# Minibinder design review: an ArnR1-like winged helix domain

The target was an ArnR1-like winged helix-turn-helix domain-containing protein from Nitrososphaerota.

Target sequence: MKYRSRTDIFASILQSANNPKGVGITTIMYKSFLSHYQLKKYLSIMLENDLIKLEAEEHLYKITEKGLRFLQLFSNINELIDTTKEYNI

Starting binder: QESKAEKLVDQLKEFFEIMGGMMGPEDIEWLERIFFRVLMKADFQASKEEKKGGKDDEKYKKKIKKYKKKVKKFIKLVKKVIKKKKKKK

Predicted complex (target, then binder):
Amino acid sequence: MKYRSRTDIFASILQSANNPKGVGITTIMYKSFLSHYQLKKYLSIMLENDLIKLEAEEHLYKITEKGLRFLQLFSNINELIDTTKEYNI
Amino acid sequence: QESKAEKLVDQLKEFFEIMGGMMGPEDIEWLERIFFRVLMKADFQASKEEKKGGKDDEKYKKKIKKYKKKVKKFIKLVKKVIKKKKKKK
């Protein structure tokens, strides 16, 4: 059994929703490999914490500025710990 | 140089600020693994440079000490956050 951290899940959702016009929930489900129930749960948390926003009438999700910063930090941290990249001092 | 380790610590701090109360147990474990990797890589690199050593030993020793201090400080901060979450009711 493989456990995903909320960090990994949030990053996956945000990467799946990375479209300036917004992305529908079905596309996010497919790209993030989450069930509808799981995704709704995580989206609720992410909406509440301003990582993502919902364009309600269009049912499209868009990354917020805070969500984009989250992704940037996630990417930077992973690059810094990559064993094949320079970890030279 | 030492700025890469400082950069990682600063980015992890900002990441903590964004994640905050959204962290679950798996995030704490993920963070501990990242942190352990960063310490081990920094310690290994410092040992490698020390073995190569020449007359620049003193400057390199200072850099190593500074990196270890910053990483140790961050470990303590992460452990405090984890303990606070367990004690809160």
């Amino acid at each position: 059994m493989k456990y995903r951290s909320r960090t990994d899940i949030f990053a996956s959702i945000l990467q799946s929703a990375n479209n300036p016009k917004g992305v529908g929930i079905t596309t996010i489900m497919y790209k993030s490999f989450l069930s509808h129930y799981q995704l709704k749960k995580y989206l609720s948390i992410m909406l509440e914490n301003d990582l993502i926003k919902l364009e309600a009438e269009e049912h499209l999700y868009k990354i917020t500025e805070k969500g984009l910063r989250f992704l940037q930090l996630f990417s930077n941290i992973n690059e810094l710990i990559d064993t094949t990249k320079e970890y030279n001092i | 140089q030492e700025s890469k380790a400082e950069k990682l610590v600063d980015q992890l701090k900002e990441f903590f600020e964004i994640m905050g109360g959204m962290m679950g147990p798996e995030d704490i474990e993920w963070l501990e693994r990242i942190f352990f990797r960063v310490l081990m890589k920094a310690d290994f690199q410092a040992s490698k440079e020390e073995k190569k050593g020449g007359k620049d030993d003193e400057k390199y020793k200072k850099k190593i000490k500074k990196y270890k201090k910053k990483v140790k400080k961050f470990i303590k901060l992460v452990k405090k956050v984890i303990k606070k979450k367990k004690k809160k009711k």

All structures and binding effects here were computed, and confirming them would take experiments.

## 1. Q1V+L12D+K41L

Computationally, Q1V+L12D+K41L bound less well than the starting design, and no reliable pose emerged. Binder Q1 had rested on target I89 and helix 1's L12 on target I77, while K41 had no stable partner. Placing a charged aspartate against hydrophobic I77 was the likeliest cost, though it was not tested alone.

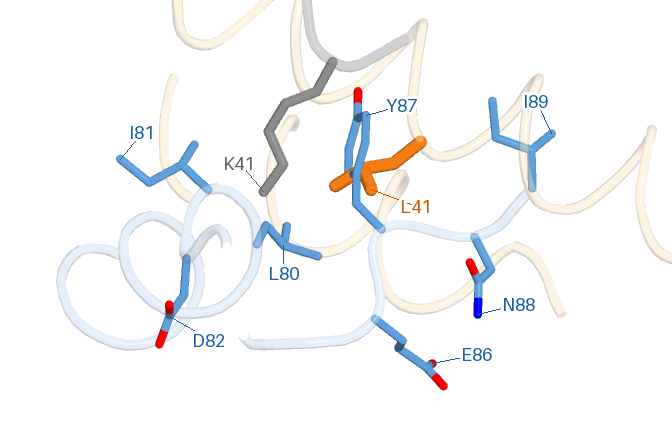
K41L near target L80, I81 and Y87, with the variant overlaid on the earlier pose (old side chain gray, new orange, target blue). These views use one predicted model apiece and draw its polar contacts as dashes; a bond that most other predictions lack is treated as absent in the text.

## 2. Q1E+R37F+Y67D

After Q1E+R37F+Y67D, predicted affinity was about the same. The binder's N-terminal residue left target I89, position 37 in helix 2 went from grazing target I81 to grazing T84, and position 67 stayed unengaged. All seemed peripheral in this design.

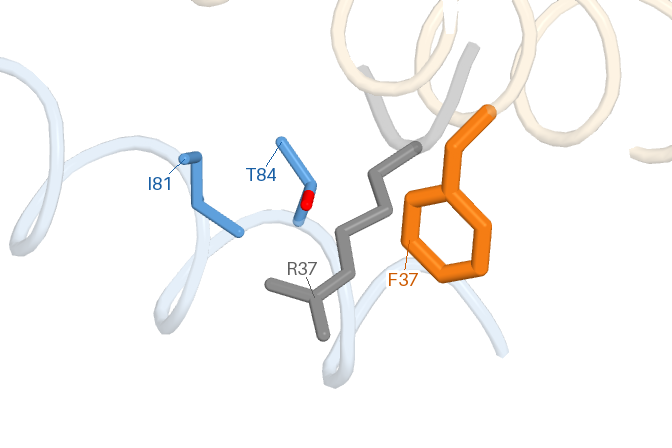
R37F beside target I81 and T84.

## 3. G24R+E26I+D27S

For G24R+E26I+D27S, binding was expected to fall, and the complex could not be placed confidently. In binder helix 2, E26 had leaned on target S5, while D27 had hydrogen-bonded to the backbone of target R6 and T7 and to T7's side chain. Serine probably could not replace that network, and an arginine at loop position 24 may have repelled nearby R6.

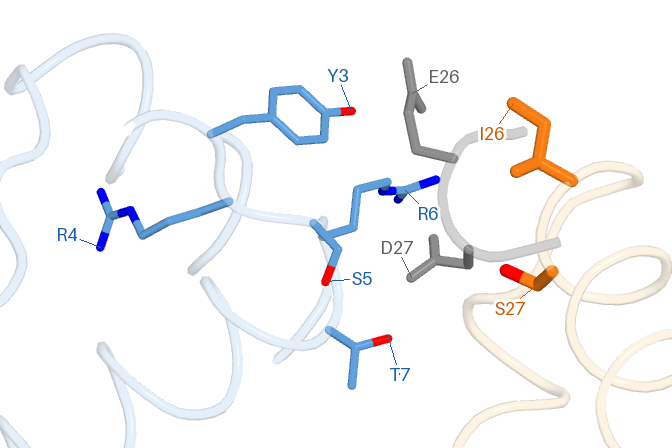
D27S and E26I by target S5, R6 and T7.

## 4. E26S

My read of the prediction for E26S was probably no real difference. The binder's serine lay against target S5 as glutamate had, suggesting that this contact needed neither length nor charge.

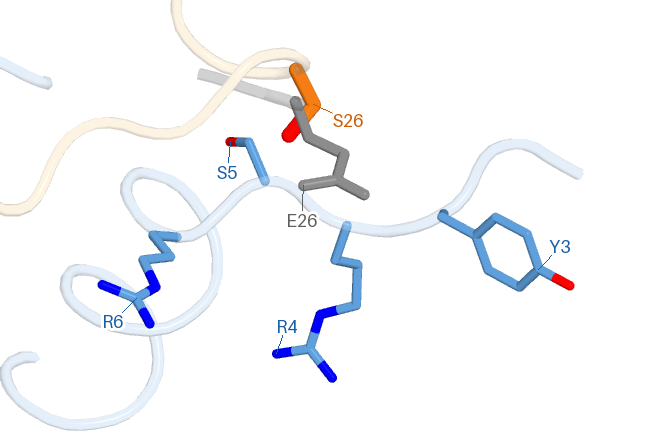
E26S alongside target Y3, R4, S5 and R6.

## 5. Q1R

Introducing Q1R gave steady predicted binding. The binder's first residue lost target I89, while binder E14 picked up packing against target R69. As in design 2, the terminal contact looked dispensable.

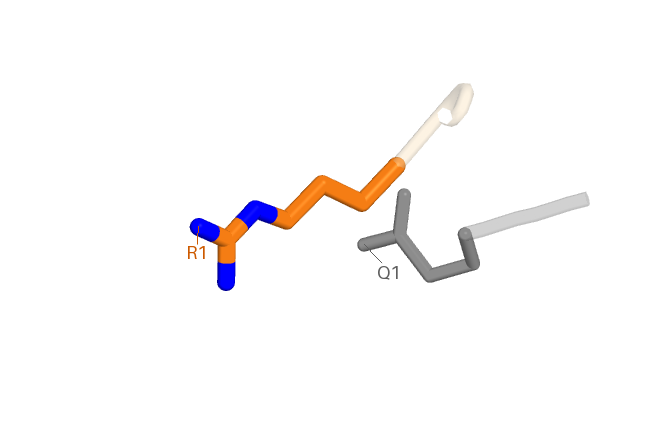
Q1R, with the old binder overlaid on the new pose and no target residue near enough to draw.

## 6. L12R+E14R+Q45R

In the calculation, L12R+E14R+Q45R compared very unfavorably with the working design and had no dependable pose. Binder L12 had touched target I77, E14 had formed a salt bridge with target R69, and Q45 had met target I89. Arginines plausibly brought charge onto hydrophobic surfaces and repulsion opposite R69, but their effects could not be separated.

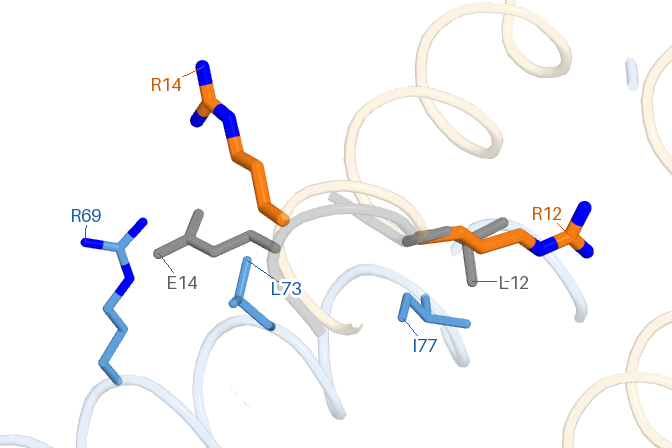
E14R and L12R with target R69, L73 and I77.

## 7. K41N

With K41N, the modelled affinity stayed roughly level. The lysine in binder helix 2 had lacked a consistent partner, and asparagine only brushed target E86 and Y87, so little was exchanged.

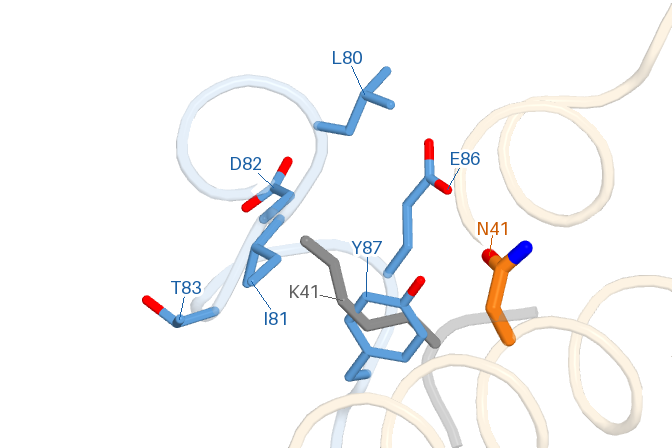
K41N near target E86 and Y87.

## 8. M22F+V38A+Y67L

For M22F+V38A+Y67L, the model expected binding to hold. In the binder's loop, F22 kept methionine's backbone hydrogen bond to target R6 and its seat among target F10, I45, N49 and L51. Binder A38 skimmed target I81, and L67 made no lasting contact.

Elsewhere, binder F15 reached target F74. Binder E26 and D27 formed salt bridges with R6, but E26 left target S5 and D27 lost its bonds to the target backbone. These changes may have offset one another.

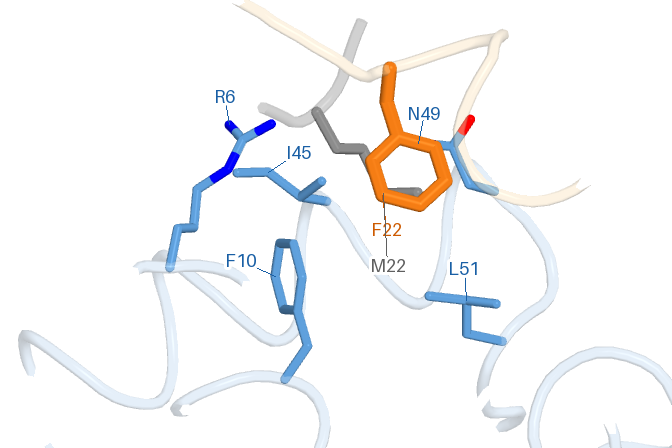
M22F among target R6, F10, I45, N49 and L51.

## 9. F15S+D27N+A42E

I read the result for F15S+D27N+A42E as a probable large loss in predicted affinity, with no trustworthy pose. Binder F15 had sat against target T7, F70, L73 and I77, a largely hydrophobic patch that serine would leave unfilled. D27N removed the charge from the binder's link to target R6 and T7, while A42 had been unengaged. Either of the first two mutations could have been responsible.

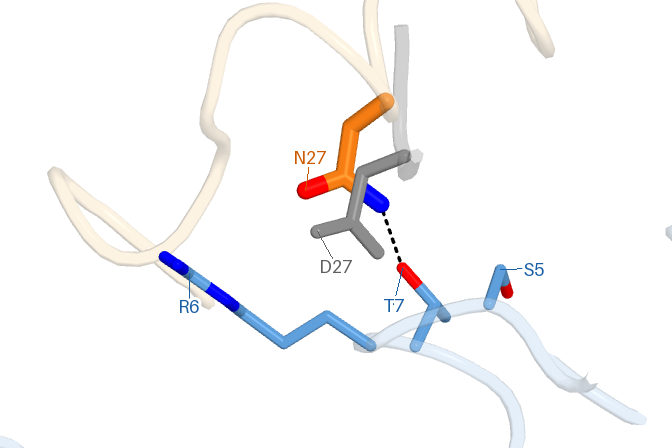
D27N next to target S5, R6 and T7.

## 10. E26D

Bringing in E26D left computed binding about steady. The shorter binder side chain only grazed target S5, again suggesting that position 26 contributed little.

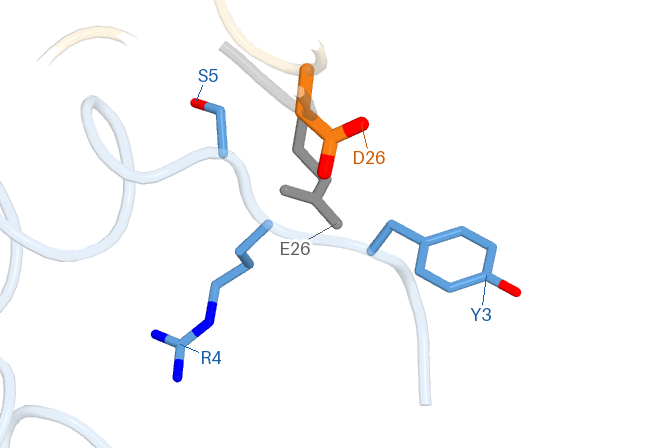
E26D facing target Y3, R4 and S5.

## 11. E14Q

Computationally, E14Q bound far more favorably, and it became the working design. In binder helix 1, the salt bridge to target R69 became a hydrogen bond, and packing on target L73 remained. Binder K4 also gained contact with target L80.

A neutral amide may have been cheaper than a carboxylate to shield from water beside L73, while still satisfying R69. That was an inference, and the contacts alone did not explain so large a gain.

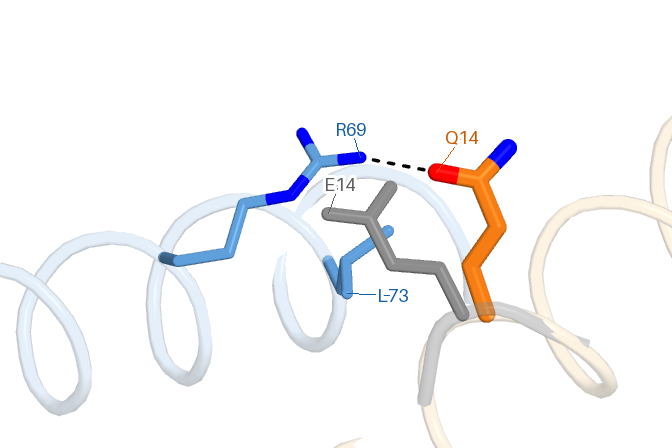
E14Q with target R69 and L73.

## 12. G24N+E26D+K61L

After G24N+E26D+K61L, predicted affinity was much lower than for the E14Q working design. Binder N24 grazed target R6 as glycine had, D26 gave up packing on target Y3 and S5 and merely brushed Y3, and position 61 stayed off the interface. Binder K4 lost target L80, while K41 gained T84. E26D had been harmless earlier, and these modest shifts did not account for the drop.

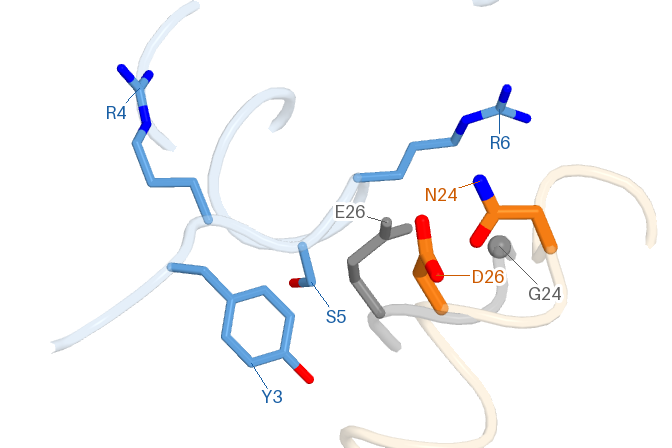
E26D and G24N near target Y3, R4, S5 and R6.

## 13. K4I

For K4I, binding was predicted to fall. Near the start of binder helix 1, the side chain switched from target L80 to T84 and Y87, and binder R37 settled against target I81. The new contacts apparently did not compensate, perhaps because lysine's long, flexible chain suited this edge better than a branched one.

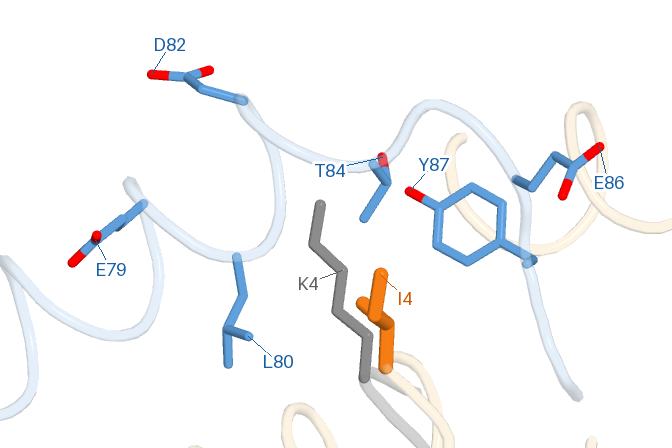
K4I amid target L80, T84 and Y87.

## 14. Q11N+F15L+G24N

My reading of Q11N+F15L+G24N was a probable gain in computed affinity, and all three joined E14Q in the working design. Binder N11 kept the hydrogen bond to target N76 and added packing on target L73 and I77. Binder L15 retained phenylalanine's partners, target T7, F70, L73 and I77, and loop residue N24 now lay properly against target R6.

Binder M19 also reached R6, W30 reached target F74, and Y60 hydrogen-bonded to the backbone of target Y87. Smaller side chains may have let helix 1 seat more snugly, but no mutation could be credited individually.

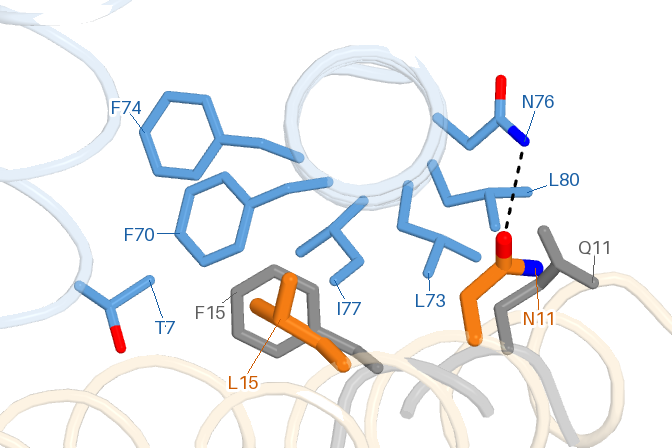
F15L and Q11N against target T7, F70, L73, N76 and I77.

## 15. Q1M+K4I+M22F

Adding Q1M+K4I+M22F produced much looser predicted binding. Binder position 1 remained free. Binder I4 stayed on target L80 but traded lysine's hydrogen bond to target T83 for a backbone bond with N88. Binder F22 kept methionine's contacts, and D27 gained a salt bridge to target R6.

However, binder A5, L15 and M19 lost target Y87, T7 and R6, respectively. K4I had already been unfavorable alone, and the rigid ring at 22 may have added to the cost by displacing its neighbors.

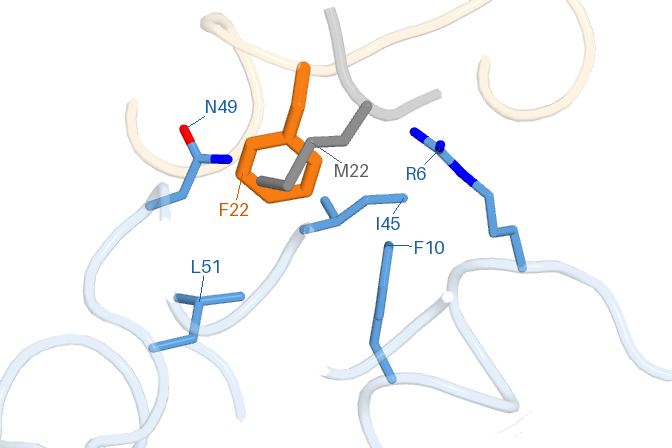
M22F surrounded by target R6, F10, I45, N49 and L51.

## 16. G20K+M22F+K41N

In the model, G20K+M22F+K41N compared unfavorably with the working design. Binder loop position 20 stayed unengaged, F22 lost target L51, and N41 kept target Y87 but dropped the hydrogen bond to T83's backbone. Binder K4 gained a backbone bond with target N88, and D27 a salt bridge to R6.

The A5, L15 and M19 contacts disappeared as in design 15, implicating the shared M22F. Its tolerance in design 8 suggested that any penalty depended on the surrounding sequence.

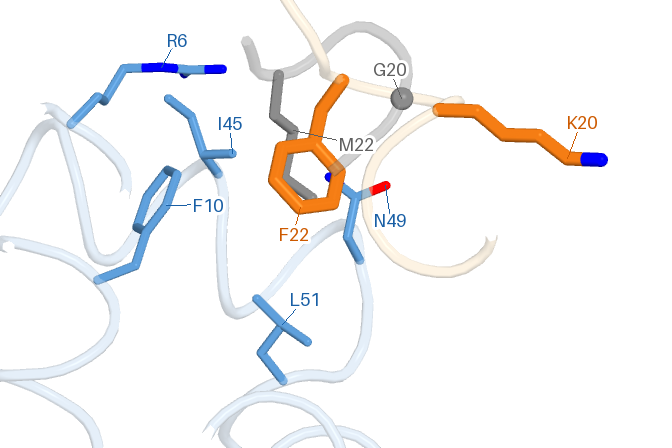
M22F and G20K near target R6, F10, I45, N49 and L51.

## The final design

Design 14, carrying Q11N+E14Q+F15L+G24N, was the best overall. It was predicted to bind far better than the start, with a confidently modelled interface.

Final binder: QESKAEKLVDNLKQLFEIMGGMMNPEDIEWLERIFFRVLMKADFQASKEEKKGGKDDEKYKKKIKKYKKKVKKFIKLVKKVIKKKKKKK

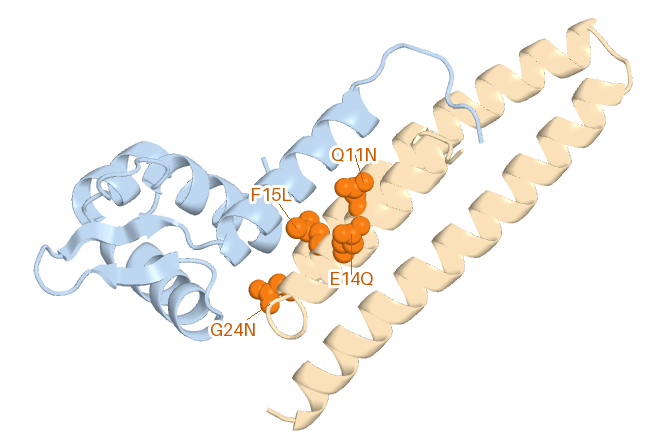
The whole final complex, with the target pale blue, the binder pale orange and the mutated side chains as orange spheres.

## What the target wanted

The predictions favored hydrophobic binder residues L8, L12, L15, I18, M19, W30 and I34 over the target's helical face around F70, L73, F74, I77, L80 and I81. Leucine sufficed at binder position 15, and flexible M22 was the safer fit beside target F10, I45 and L51.

Along the polar border, they favored neutral amides: binder Q14 opposite target R69, the clearest single gain, and N11 opposite N76, supported only in combination. The best design also kept D27 bonded to target R6 and T7, with N24 alongside, and K4 and K41 bonded to target T83. Binder position 1 appeared forgiving, as did 26 in the starting design.

The predictions argued against isoleucine at binder position 4. On evidence from combined mutations, they also discouraged charge at 12, arginine at 14, serine at 15, replacing D27, and phenylalanine at 22 in the final design.